The target is a lipoyl-binding domain-containing protein from Lactobacillales, and the sequence used here may be just one domain of it.

Target sequence: MQKEVLFPKLSEKIENGVVISLRKEIGEEIHKGEVLYEVETDKAVHEIESTDCGTVLEFKVEEGDTVTVGDVIGTIDEDGVDKNGCKN

Starting design, a 90-residue minibinder: GPEEALEALKAKVREEFKKIKEELKEQREELTEEELNEKRELLLDLLRQMVKMPGGKAFAKEKKDTHIGLLVEIHKAMDEYEARMAAANQ

The two are predicted to dock like this:
Amino acid sequence: MQKEVLFPKLSEKIENGVVISLRKEIGEEIHKGEVLYEVETDKAVHEIESTDCGTVLEFKVEEGDTVTVGDVIGTIDEDGVDKNGCKN
Amino acid sequence: GPEEALEALKAKVREEFKKIKEELKEQREELTEEELNEKRELLLDLLRQMVKMPGGKAFAKEKKDTHIGLLVEIHKAMDEYEARMAAANQ
């Protein structure tokens, strides 16, 4: 099952940010709670943790890109990952 | 050529990171919000230059933790500045 990863609403005042780091490579596993990417806003650097376990299939952004709340960052394949106890 | 352009960019990045790191260490409380924002924007611009430069993504990956660390410290300094300004307005 492929799932889109969206840039989340970090707070009421944050609408956009700059992607400063993609912490995973295509084909790499990601676990719940691992940092998937980092975004800089005018308020802070934010570490964006995955809410899911899976394999990174695609990033639709590059480091340096501006993203807005709701933009697709990439996609994760959740198939074949042990969801019960989802390990790091 | 392209090899010389990449090495020039690497040298510029190293120099700017060193300058920002030293200023944040030695002059932290003297830096204004405007000066801190200029450093923040310079760091973002350097990231974009590295990503755009052929061969530059590998260097950006090598410098990623330092780059992010400087951005984090700039934001901390901005928070401290805002706290000082709020206290001064009491």

The site lies across several strands and their neighbouring loops. On the strands, the target's nonpolar V18, I20 and V45 sit among the acidic E38, E40 and E47. The loops contribute R23, more glutamates at E25, E62 and E63, and the stretch from T41 to A44. The binder meets this surface with its second and third helices.

All structures and binding changes here are computed from predicted interfaces, not measured. Each variant is made from, and compared with, the best design so far, called the reference.

## Variant 1: L44H/R48H

Briefly, what does L44H/R48H do to binding?

Prediction: It impairs it.

Both positions lie on the binder's helix 2. L44 rests against the target's V18 and E40; histidine keeps the V18 contact and hydrogen-bonds to E40. R48 hydrogen-bonds to the backbone of the target's G64, whereas the shorter H48 finds no steady partner. Lost reach or a more polar group beside V18 could be the cost, but the pair cannot be separated. The starting design remains the reference.

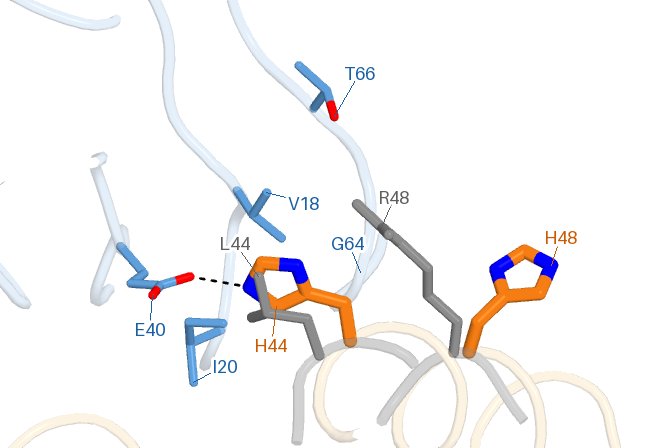
L44H/R48H near the target's V18, E40 and G64, with old side chains in gray, new ones in orange and target residues in blue. Only one of the repeated predictions is pictured each time, with dashes for its possible hydrogen bonds; the text follows the consensus of the predictions, so the two can differ.

## Variant 2: L47V/K64Q

Does the L47V/K64Q variant bind less or more avidly than the reference?

Prediction: Far less avidly.

L47, on helix 2, nestles against the target's I20, E63 and G64. The binder's K64, on helix 3, hydrogen-bonds to the target's S21 and L22 backbone and forms a salt bridge with E63. Valine shortens one side chain and glutamine removes the other's charge. Either might matter, but the variant cannot be placed reliably on the target, and both changes are dropped.

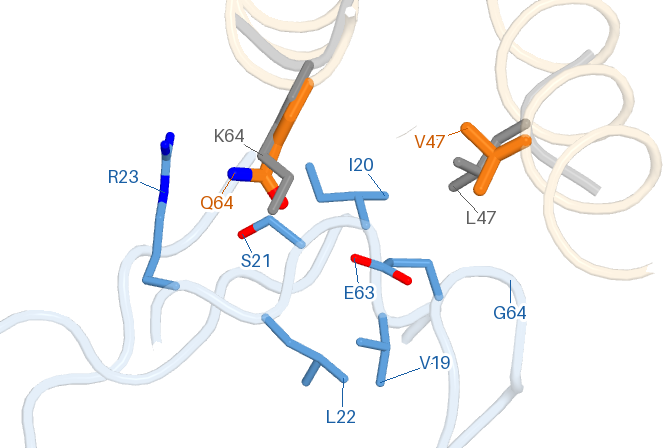
L47V/K64Q beside the target's I20, S21, L22, E63 and G64.

## Variant 3: K57H

Does the K57H variant hold on to the target more tightly?

Prediction: Seemingly not; its grip stays similar.

K57, on helix 3, pairs with the target's E62. Histidine, shorter and mostly uncharged, makes no lasting contact, and the binder's K64 shifts its hydrogen bonding to the backbone of the target's I20. The E62 salt bridge appears dispensable. With nothing gained, lysine stays.

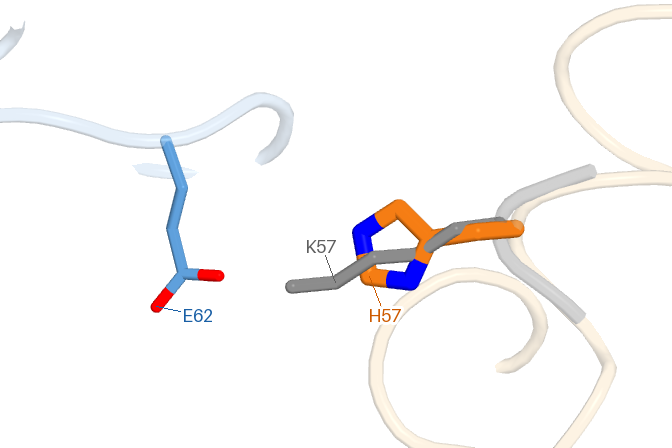
K57H beside the target's E62.

## Variant 4: R48F/H75Q

Following R48F/H75Q, how does the binder compare with the reference?

Prediction: It binds far worse.

Phenylalanine cannot donate the hydrogen bond that R48 gives the target's G64. H75, on helix 3, lies along the target's loop, hydrogen-bonding to E40 and to the backbone of T41, K43 and A44. Glutamine can still form hydrogen bonds but has no ring to lay against that loop. No dependable complex emerges to show which change hurts, and neither is kept.

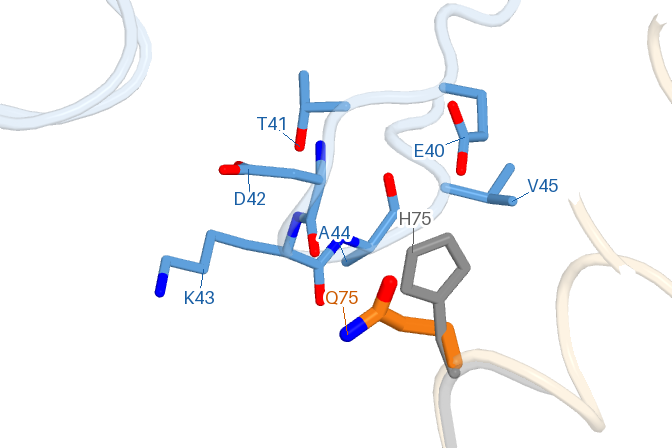
H75Q, with the variant laid onto the earlier design's pose, beside the target's E40 through V45.

## Variant 5: K19E

How does binding shift, if at all, with K19E?

Prediction: It shifts upward.

The binder's position 19 is on helix 1, and neither lysine nor glutamate there has a steady contact with the target. Reversing the charge might affect the binder's own helices, but the contacts do not explain the gain. This variant becomes the reference.

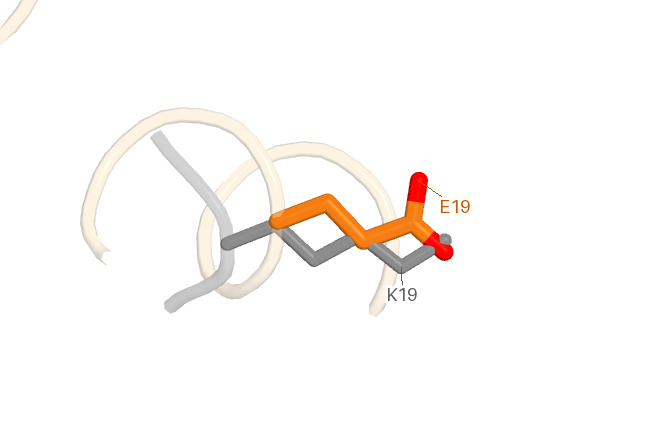
K19E, with no target residue close enough to be drawn.

## Variant 6: K57L

Briefly, what does K57L do to binding?

Prediction: It impairs it severely.

Leucine puts a branched, nonpolar group where lysine meets the target's E62, and the binder no longer settles into a credible position. Losing the salt bridge is an insufficient explanation, since histidine loses it harmlessly. Leucine itself may suit this acidic spot poorly, though the cause is uncertain. The change is discarded.

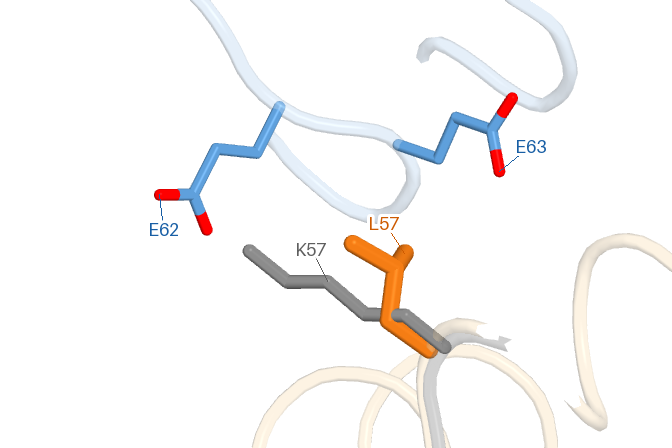
K57L near the target's E62 and E63.

## Variant 7: K64G

Does the K64G variant bind less or more avidly than the reference?

Prediction: Less avidly.

In the reference, the binder's K64 touches the target's S21, hydrogen-bonds to the L22 backbone and pairs with E63. Glycine gives up all of this and also tends to destabilize helices. The position seems to need a side chain that reaches the target, so lysine is retained.

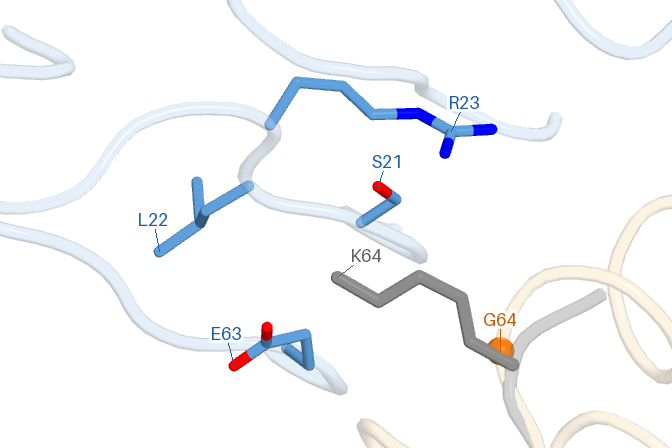
K64G opposite the target's S21, L22, R23 and E63.

## Variant 8: H75F

Does the H75F variant hold on to the target more tightly?

Prediction: Seemingly yes.

Phenylalanine forfeits histidine's hydrogen bonds to the target's E40, T41 and K43. Yet it still lies against E40, D42, K43 and A44, and now reaches V45. The binder's L71 also meets V45, which V72 leaves, and its R40 takes up a hydrogen bond to the target's T41 backbone.

A broad ring against this loop apparently counts for more than histidine's polar bonds, which must compete with water. That also fits the poor showing of the variant containing H75Q. H75F joins K19E in the reference.

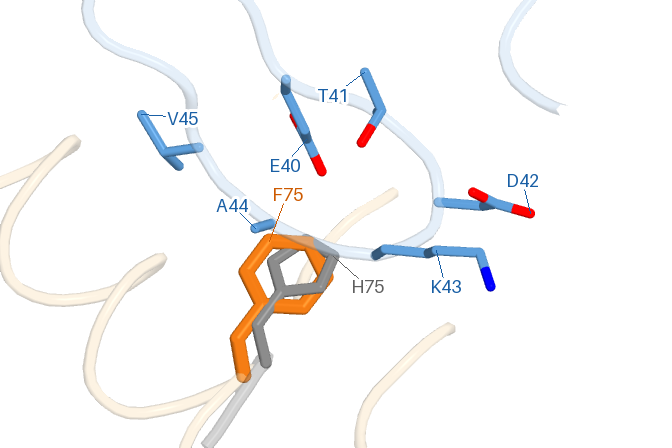
H75F against the target's E40, D42, K43, A44 and V45.

## Variant 9: L44M/I68T

Following L44M/I68T, how does the binder compare with the reference?

Prediction: It binds far worse.

L44 touches the target's V18, while I68, on helix 3, covers I20 and E38. Methionine remains nonpolar but is more flexible, and threonine is smaller and more polar than isoleucine. Poorer coverage of the nonpolar strand is a plausible cause, but the variant's placement is too uncertain to confirm that or single out a change. Neither is carried forward.

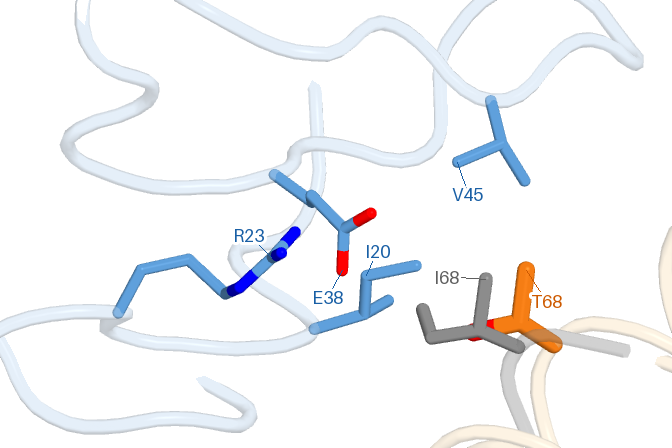
I68T near the target's I20, E38 and V45.

## Variant 10: K64Y/V72R

How does binding shift, if at all, with K64Y/V72R?

Prediction: It shifts upward.

Tyrosine at the binder's position 64 spreads across the target's S21, L22, R23 and E63. It preserves the hydrogen bond to the L22 backbone and replaces lysine's salt bridge to E63 with a hydrogen bond. Farther along helix 3, V72 has no steady partner in the reference, whereas arginine reaches the target's E47 to form a salt bridge. Either the wider ring contact or the new charge pair could help, and both changes enter the reference.

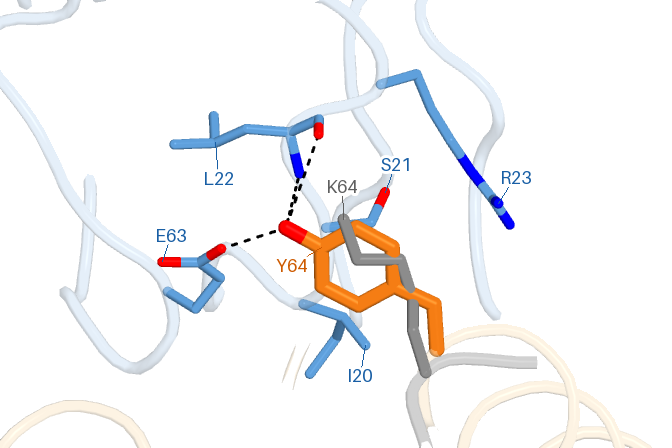
K64Y beside the target's S21, L22, R23 and E63.

## Variant 11: R72H

Briefly, what does R72H do to binding?

Prediction: It has essentially no effect.

Histidine loses the salt bridge to the target's E47 and only grazes V45. That bridge therefore seems to add little, which hints that tyrosine supplies much of the preceding gain, although K64Y is not tested alone. R72 stays.

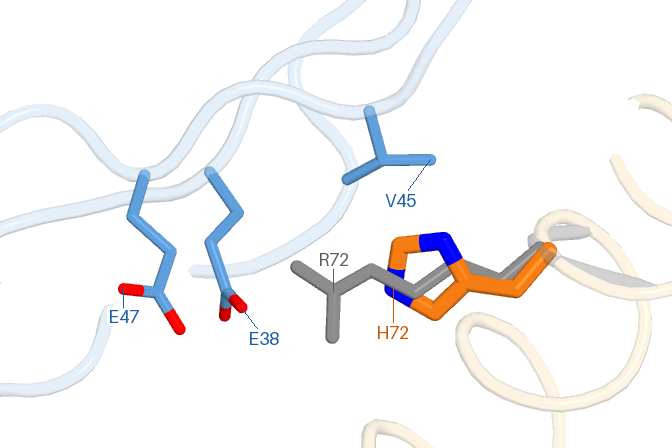
R72H near the target's E38, V45 and E47.

## Variant 12: R40S

Does the R40S variant bind less or more avidly than the reference?

Prediction: Far less avidly.

The binder's R40, on helix 2, forms a salt bridge with the target's E40 and a hydrogen bond to the T41 backbone. Serine has neither the charge nor the length for that job, and no convincing bound arrangement is found. This single change suggests that the arginine is an anchor, and it remains in place.

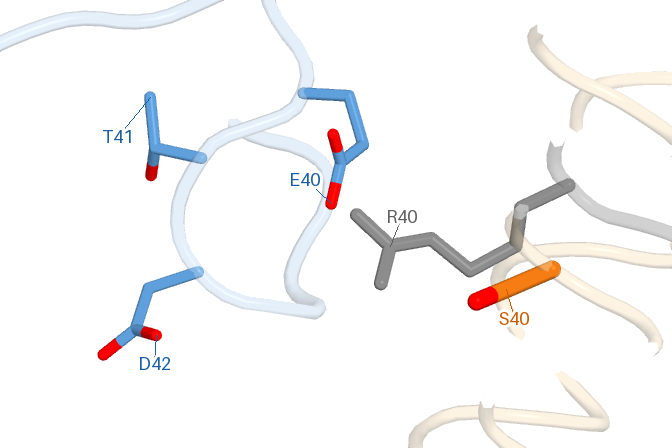
R40S near the target's E40, T41 and D42.

## Variant 13: L71R

Does the L71R variant hold on to the target more tightly?

Prediction: Seemingly not; its grip loosens.

L71, on helix 3, sits against the target's I20, E40 and V45. Arginine gains a salt bridge with E40 but abandons both nonpolar partners. The binder's H67 also leaves I20, its R40 loses the bond to T41, and its R72 parts from E47. A new charge pair apparently cannot repay this disruption, so leucine is kept.

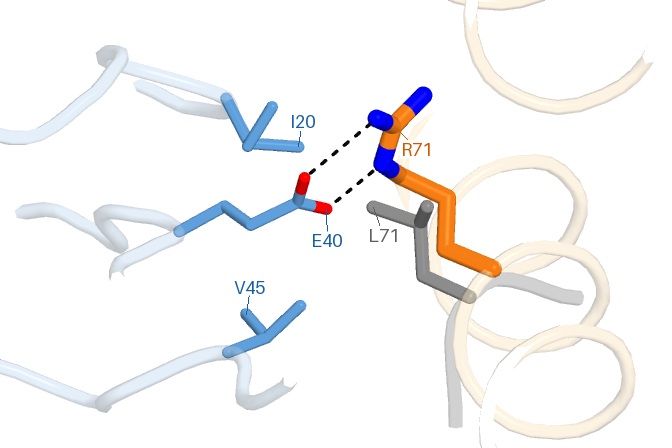
L71R among the target's I20, E40 and V45.

## Variant 14: L47F/I68R

Following L47F/I68R, how does the binder compare with the reference?

Prediction: It binds far worse.

The binder's L47 and I68 both contact the target's I20, with L47 also touching E63, and I68 touching E38 and V45. Phenylalanine may crowd this patch, and arginine may bring charge onto its nonpolar surface. Without a trustworthy structure of the complex, neither effect can be confirmed or blamed alone. The reference stands.

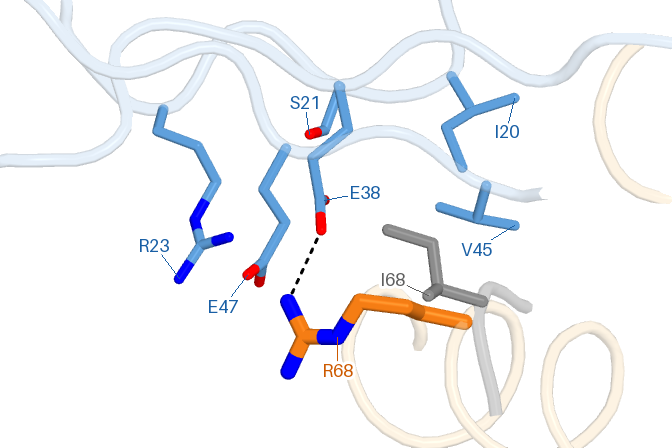
I68R near the target's I20, E38, V45 and E47.

## Variant 15: L42E

How does binding shift, if at all, with L42E?

Prediction: It doesn't shift appreciably.

Although the binder's position 42 belongs to helix 2, neither leucine nor glutamate there engages the target. That probably explains why such a large chemical change is tolerated. It is not adopted.

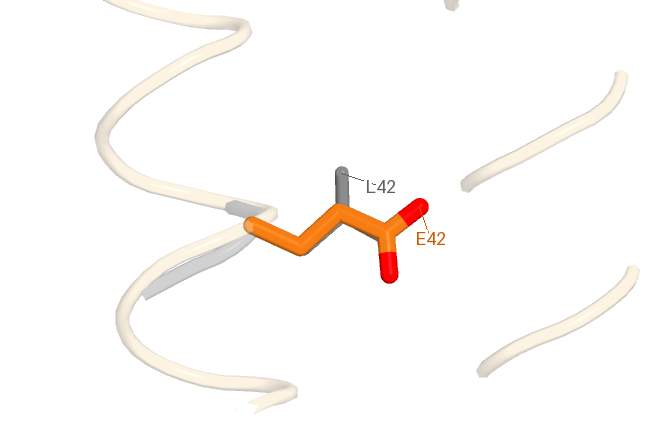
L42E, with no target residue near enough to be shown.

## Variant 16: R48K

Briefly, what does R48K do to binding?

Prediction: It makes no real difference.

Lysine still leans on the target's G64 but loses arginine's hydrogen bond to its backbone. That bond thus looks optional, and its loss alone is unlikely to explain the variants containing R48H or R48F. A long, positive side chain seems sufficient here. Arginine stays.

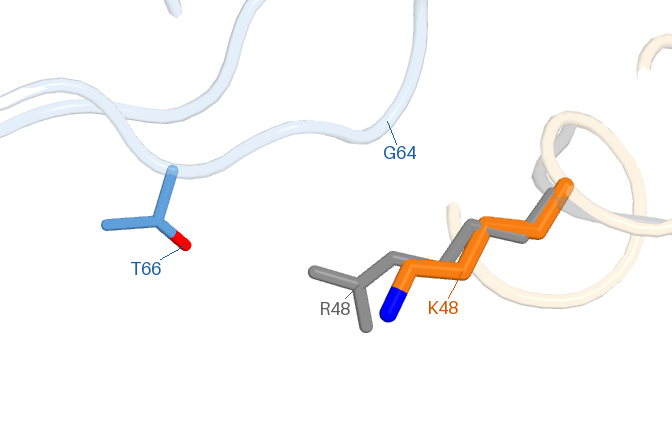
R48K beside the target's G64 and T66.

## Variant 17: K61E/R72M

Does the K61E/R72M variant bind less or more avidly than the reference?

Prediction: Far less avidly.

K61, on helix 3, pairs with the target's E25, so glutamate here would turn attraction into repulsion. Methionine at position 72 cannot form the salt bridge to the target's E47. The variant has no well-defined position on the target. Since R72H is tolerated, the charge reversal is the likelier cause, though methionine is not cleared. Both changes are left behind.

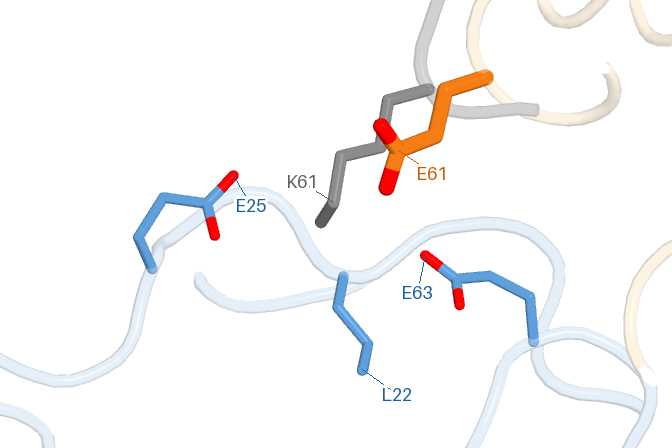
K61E near the target's L22, E25 and E63.

## Variant 18: K57A

Does the K57A variant hold on to the target more tightly?

Prediction: Seemingly not; its grip stays similar.

In the current reference, K57 pairs with the target's E63. Alanine makes no steady contact, so once again this lysine's salt bridge looks expendable. The contacts still leave unexplained why leucine fares so much worse than histidine or alanine. The reference is unchanged.

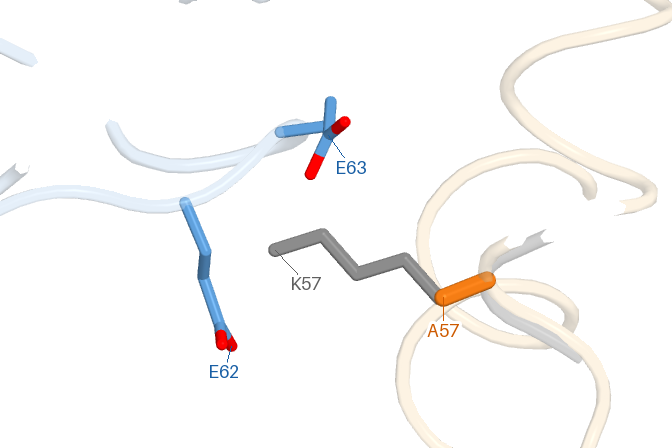
K57A near the target's E62 and E63.

## What the target wants

The best design is variant 10, which carries K19E/K64Y/V72R/H75F and is predicted to bind far better than the starting design.

Final sequence: GPEEALEALKAKVREEFKEIKEELKEQREELTEEELNEKRELLLDLLRQMVKMPGGKAFAKEKYDTHIGLLREIFKAMDEYEARMAAANQ

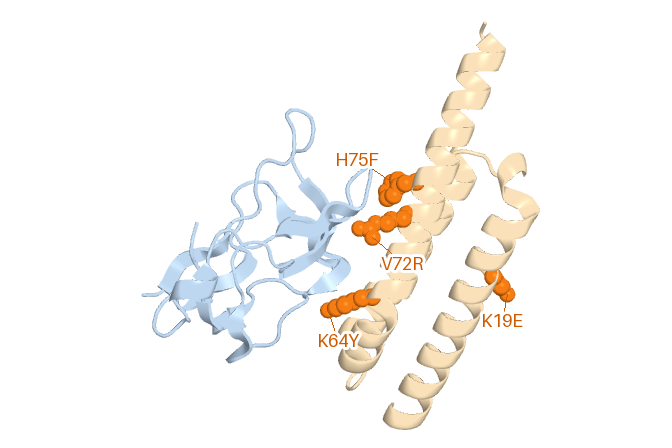
The whole final complex, with the target in pale blue, the binder in pale orange and side chains that differ from the start as orange spheres.

The predictions favor a nonpolar centre, with the binder's L44, L47, I68 and L71 covering the target's V18, I20 and V45. The evidence is most direct for L71, since the others change only in pairs. Around that centre, they favor aromatic rings: phenylalanine at binder position 75 against the target's D42 to A44 loop, and tyrosine at 64, introduced together with R72, across S21 to R23 and E63.

Charge pays selectively in these models. The binder's R40, facing the target's E40, appears crucial, and K61 opposite E25 is probably worth keeping. Position 48 accepts arginine or lysine, while the salt bridges from 57 and 72 can each be spared. The binder's E19 is favored for reasons the contacts do not reveal.

The predictions argue against serine at binder position 40, glycine at 64, leucine at 57 and arginine at 71. More tentatively, they discourage an acid at 61 and resizing or adding polarity to the side chains that cover the target's I20.